# Designing a minibinder against a bacterial DUF1064 domain-containing protein

Target sequence: MSQRVYEDVGRGRYDINGKEMFFRSKWEANYALYLDFLVKQKQIKKWAYEEDTFIFDKIKFGTRSYKPDFKVYNEDKNFEYHEVKGHMTARSKTQIKRMAKYYPDIKLIIIDEDIYEDIKKKLGKMLKFY

Starting binder: MKVEVNKAEDILAIVLEEDNGEEMDFYFTKSRPARETFKQLKEALGSKYTDKQLKKLLKEFKKLRKREKKLSEKELEKEVEKILERIAKQ

The predicted pose of the binder on its target:
């Protein structure tokens, strides 16, 4: 019973510091609360949820695109993407490898279970994680 | 042809890259009917392989899946390469 199965848990609408937003999981909603905290701490300028889609033109059949969870803007016009992924699916592994291959200059950070749980442990109560 | 295998849970993603740099991917799950998997293979590879070759490919992939837990992703890639080489000779 220890085999992990990816599930879309907590899909729905969440309050993010007074703004109602739709997320595909509870983890994504909680990460948005964390990113908002980083904005308030002036560690990032702003963030957006599912703002950009990357197209893989070389793919003739199969997975032709990828939409990262978050776009994170820093103060100097640079940006990076964060993917909140508690466990990797076969499709997400393919998408992430294709990002590295076809968009090597795009910074994509995977927020895995270890990173997420560390944020939750340190800040989850203060930020009122769901 | 280059082969990449991405494995998670009961799903096996097989990624193929042709010499011209074009790619395709398809998925094996244990719950998906063989007929649907064949449709995937035909759509992805039908311009390159006959239906007879694709049916043999499907059989070989099913056989490989029975022992996939004993194999790493890299070992699976080599096994898929061997299968494709054998099927291409037919």
């Amino acid at each position: 019973m220890s085999q992990r199965v990816y599930e879309d848990v907590g899909r729905g609408r969440y309050d993010i510091n007074g703004k109602e937003m739709f997320f595909r999981s509870k983890w994504e909603a909680n990460y948005a609360l964390y990113l908002d905290f980083l904005v308030k701490q002036k560690q990032i300028k702003k963030w957006a949820y599912e703002e950009d889609t990357f197209i893989f033109d070389k793919i003739k059949f199969g997975t032709r695109s990828y939409k990262p969870d978050f776009k994170v803007y820093n103060e100097d016009k640079n940006f990076e993407y964060h993917e909140v992924k508690g466990h990797m699916t076969a499709r997400s592994k393919t998408q992430i490898k294709r990002m590295a291959k076809y968009y090597p200059d795009i910074k994509l950070i995977i927020i895995d279970e270890d990173i997420y749980e560390d944020i939750k442990k340190k800040l989850g109560k203060m930020l009122k994680f769901y | 042809m280059k082969v990449e295998v991405n494995k998670a849970e009961d799903i096996l993603a097989i990624v193929l890259e042709e010499d011209n740099g074009e790619e395709m991917d398809f998925y094996f799950t244990k719950s998906r009917p063989a007929r649907e998997t064949f449709k995937q293979l035909k759509e992805a590879l039908g311009s390159k392989y006959t239906d007879k070759q694709l049916k043999k490919l499907l059989k070989e992939f099913k056989k490989l899946r029975k022992r996939e837990k004993k194999l790493s992703e890299k070992e699976l890639e080599k096994e898929v390469e061997k299968i494709l080489e054998r099927i291409a000779k037919q």

All structures and binding effects described here were predicted by computer, not measured in a lab.

## The binder's sheet and the target's lysines

The first step combined V5P and E22A, and the variant ranked below the baseline, the starting binder, for predicted binding. Alanine gave up E22's salt bridge to target K60. The binder also shifted, and its E4 and N6 lost hold of target K97. Proline lacks a backbone NH and may have disturbed the first strand.

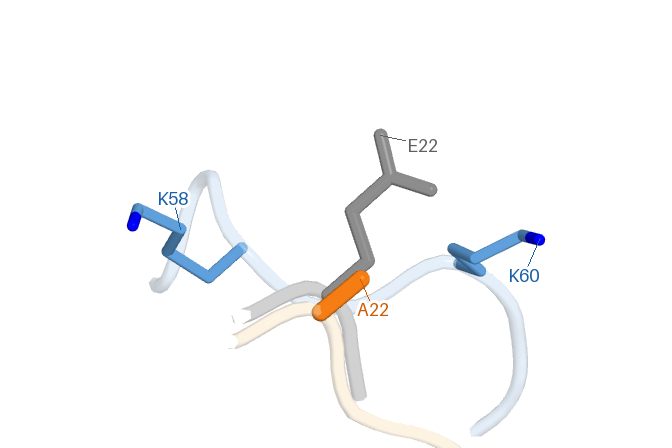
Binder E22A beside target K58 and K60, with the old side chain gray, the new one orange and target residues blue. In every panel, a dashed line is a polar contact in that particular model; only those that persist from model to model count as bonds in the text.

With A8F and E23K, the binder was expected to bind far less tightly. No reliable binding mode emerged. A8 had rested against target T89 and A90, while E23, on the third strand, had formed salt bridges with target R98 and K101. Either the added bulk or the charge reversal could have been responsible.

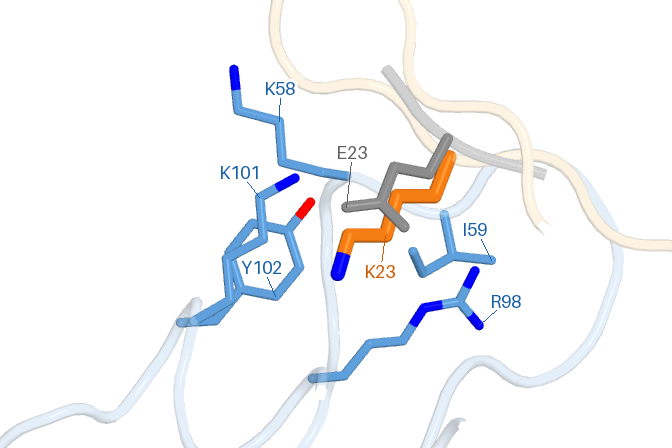
E23K, overlaid on the earlier design's pose, near target I59, R98, K101 and Y102.

With E9I and V15W, the binder appeared to bind less tightly in the model. Loop residue I9 found no lasting partner. On the second strand, W15 packed against and hydrogen-bonded to target T94, which valine had only grazed. However, binder N6 lost its hydrogen bonds to target T94 and K97, so the tryptophan may have displaced useful contacts.

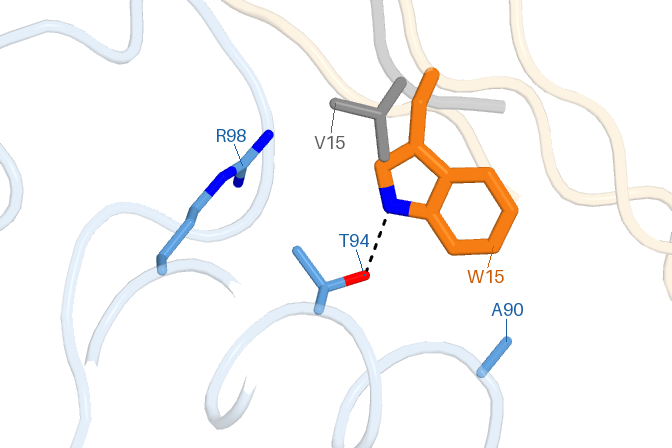
V15W near target A90, T94 and R98.

The predicted effect of E4D and E22Q was that binding got neither appreciably stronger nor weaker. The shorter D4 still paired with target K97, whereas Q22 lost the salt bridge to target K60. That bridge therefore looked dispensable, which cast suspicion on the proline in the first step.

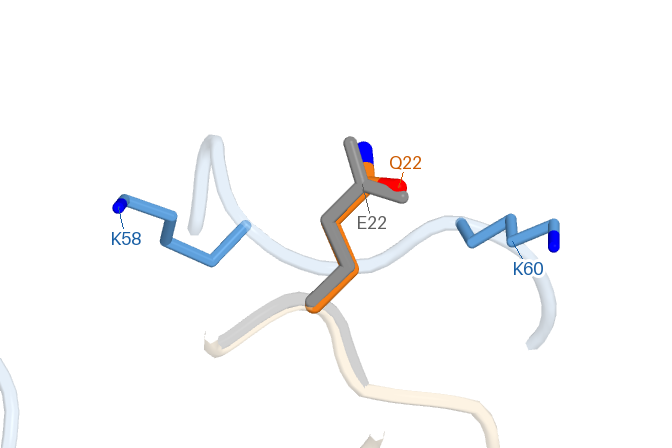
E22Q beside target K58 and K60.

## The loop near target H87 and its surroundings

With E9Q and E73R, the binder's modelled hold loosened sharply. Q9 packed against target H87, where glutamate had only brushed target Q3. On the binder's third helix, R73 exchanged a salt bridge with target K93 for a position near the like-charged K97. Both mutations removed acids facing a basic target, but their effects could not be separated.

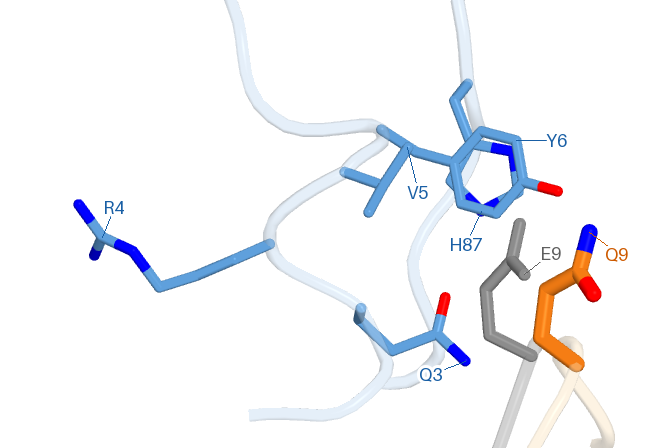
E9Q near target Q3, R4 and H87.

When E9V and A44V were introduced, the predicted complex was much weaker. V9 made no stable contact. V44, on the first helix, still packed against target F61, but binder D25 lost its side-chain hydrogen bond and packing with target T63. The branched valine may have nudged that target loop out of place.

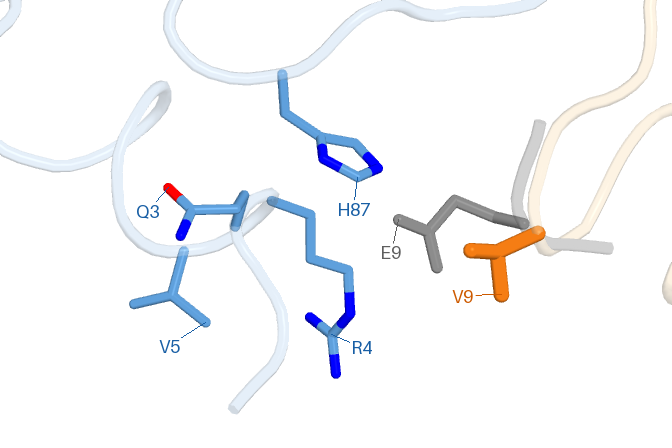
E9V near target Q3, R4 and H87.

Benchmarked against the baseline, the E9D and I11V variant ranked higher for predicted binding. D9 formed a hydrogen bond to target H87 that the longer glutamate had not made, and V11 kept the packing on target A90 with a smaller side chain. The new bond was a plausible cause, though either mutation could have helped. Both were carried into the new baseline.

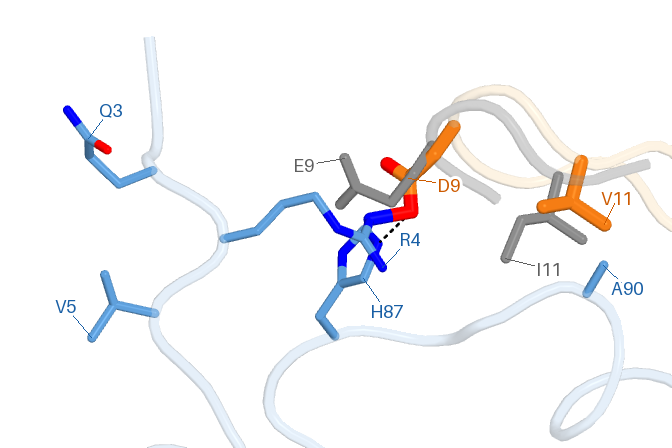
E9D and I11V with target Q3, R4, H87 and A90.

## The target's helix and its F61 loop

With N6H and A13F, the binder was expected to bind less tightly. H6 touched target A90 but lacked asparagine's hydrogen bonds to T94 and K97. F13 spread across target A90, R91 and T94, while binder V11 lost its packing and binder K7 its backbone hydrogen bond to target K93. The rings probably crowded a close fit between sheet and helix.

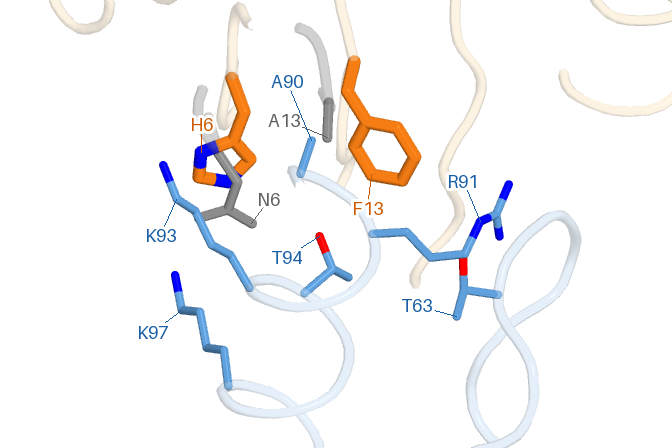
N6H and A13F against target A90, R91, K93, T94 and K97.

With Q40E and K48L, both on the first helix, the binder appeared in the model to bind about as tightly. E40 packed on target F61 as the similarly shaped glutamine had, and position 48 stayed off the target either way. The baseline was kept.

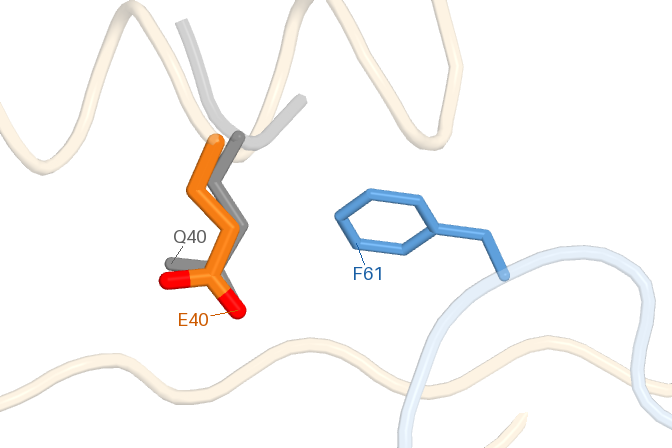
Q40E beside target F61.

The computed effect of E4W and N6D was that binding got weaker. W4 lay against target T94 and K97, and D6 took over the salt bridge to K97. Yet N6's hydrogen bond to target T94 disappeared, as did binder E73's bridge to target K93. Added surface apparently did not repay the disrupted polar network.

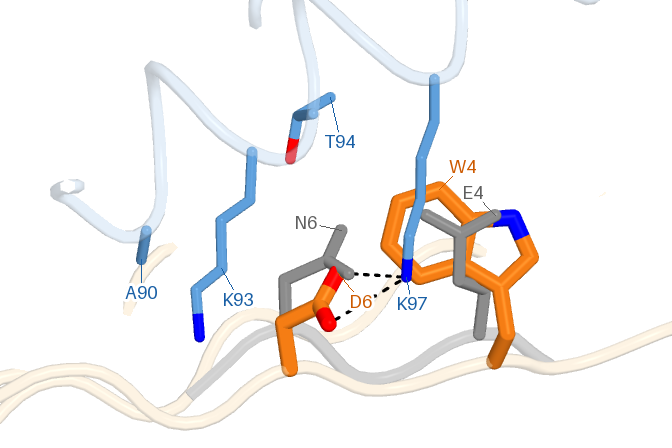
N6D and E4W near target A90, K93, T94 and K97.

With E4P and Y27K, the predicted hold loosened greatly. The model could not place the binder with confidence. E4 had paired with target K97, and Y27 had hydrogen-bonded to target T63 and packed on R91. Proline in a strand and lysine beside an arginine were both plausible liabilities.

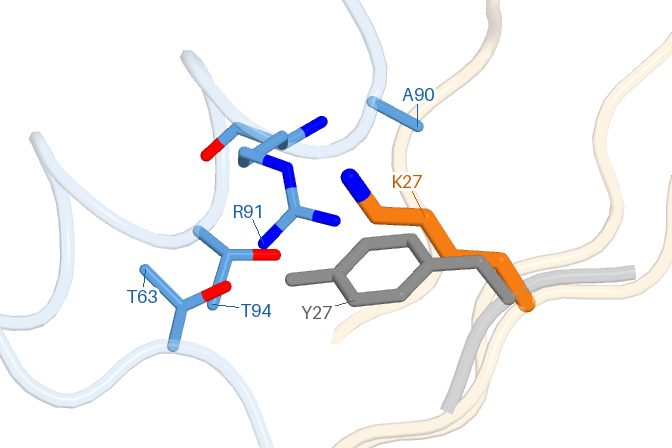
Y27K, overlaid on the earlier design's pose, near target T63, A90, R91 and T94.

## The contact with target A90

When V11I and R32Q were introduced, the modelled complex was weaker. Restored I11 packed on target A90 just as valine had, and loop position 32 had no persistent target contact before or after. The contacts did not explain the drop. It hinted that valine mattered, although R32Q clouded the comparison.

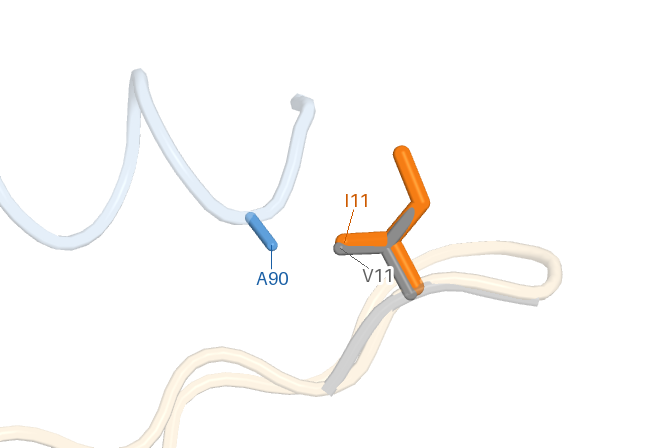
V11I beside target A90.

Against the baseline, the D9E and V11L variant ranked far lower for predicted binding. E9 lost the hydrogen bond and merely skimmed target H87, while L11 still packed on target A90. Each mutation added just one carbon, suggesting that this corner was sensitive to side-chain length and shape.

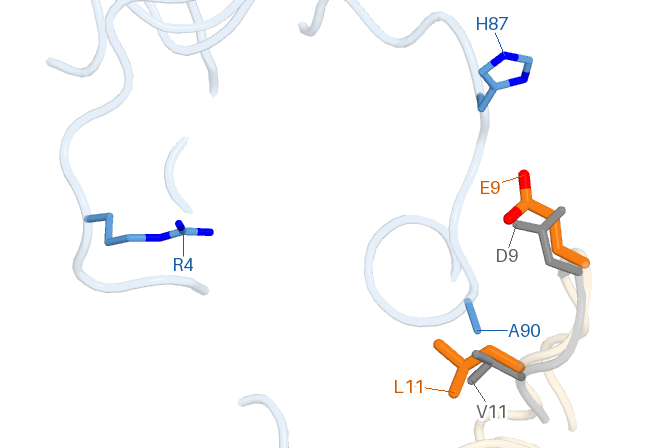
D9E and V11L with target R4, H87 and A90.

## The target's basic face and the packing around it

With E17H and E73K, the binder was expected to bind less tightly. H17, on the second strand, lost the salt bridge to target K101. K73 lost the one to target K93 and sat near K97. Binder N6 also lost its hydrogen bond to target T94 and its packing on K97, so the cause may have been indirect.

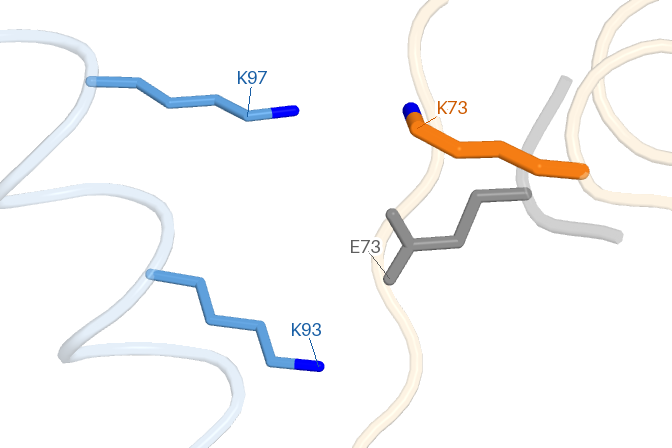
E73K near target K93 and K97.

With E23M and M24W, the modelled binder appeared to bind less tightly. M23 kept the backbone hydrogen bonds to target K58 and K60, but lost glutamate's salt bridges to R98 and K101 and its hydrogen bond to Y102. W24 added packing on target K60 to that on F61, which apparently could not make up for the lost acid.

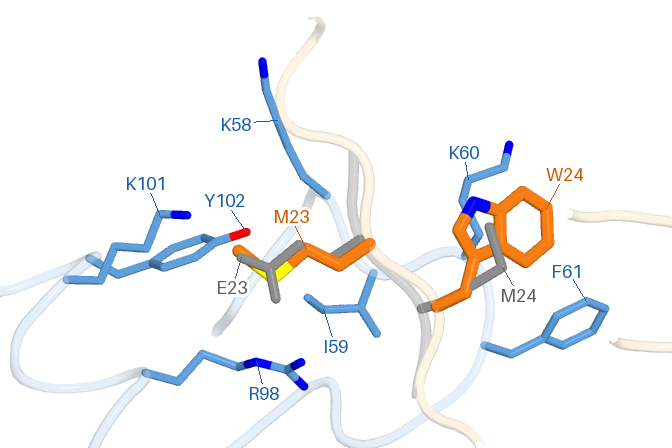
E23M and M24W with target K58, I59, K60, F61, R98, K101 and Y102.

The predicted effect of A13G and A44G was that binding got stronger. The glycines barely reached target A90 and F61, where the alanines had packed. Meanwhile, binder Y27 settled onto target A90 and moved its hydrogen bond from T63 to T94. Removing the methyl groups may have let the surfaces seat better, but the Y27 contacts alone were no explanation, since weaker variants had also gained them. Both glycines joined the baseline.

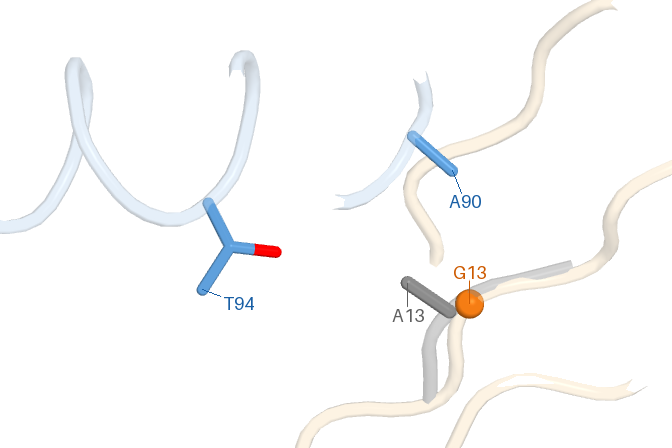
A13G near target A90 and T94.

With E17V and E73R, the computed hold was essentially unchanged, and the baseline stayed. V17 gave up the salt bridge to target K101, and R73 lost the one to K93 while approaching K97. These acids were evidently expendable in this background, so simple charge repulsion could not fully explain the earlier losses involving position 73.

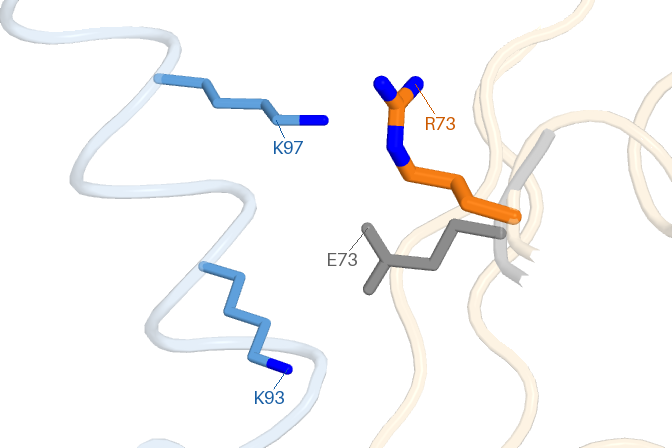
E73R near target K93 and K97.

## What this target wants from a binder

The best design carried E9D, I11V, A13G and A44G. It was predicted to bind far better than the starting binder, with a confidently modelled interface.

Final binder: MKVEVNKADDVLGIVLEEDNGEEMDFYFTKSRPARETFKQLKEGLGSKYTDKQLKKLLKEFKKLRKREKKLSEKELEKEVEKILERIAKQ

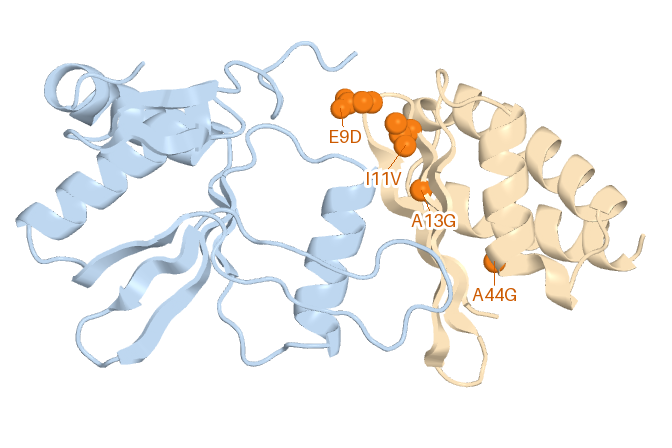
The final complex, with the target pale blue, the binder pale orange and the side chains that differ from the start as orange spheres.

The predictions favored a binder strand that paired through its backbone with target K58, K60 and F61, with acids at binder positions 23 and 25 facing target R98. Binder M24, F26, Q40 and E43 packed around target F61, and Y27 lay against target A90, R91 and T94. On the first strand, they favored E or D at position 4 for target K97, and asparagine at 6 for target T94 and K97.

They also favored compact side chains: aspartate at binder position 9 to reach target H87, valine at 11 against target A90, and glycine at 13 and 44. The salt bridges from binder positions 17, 22 and 73 could be lost without a clear penalty in at least one background.

Variants with first-strand prolines, large rings facing the target's helix, bigger residues at 11, 13 or 44, or replacements for E23 or Y27 were all predicted to bind less well, making these the changes to avoid. Because every step changed two residues, these preferences remain inferences about the individual positions.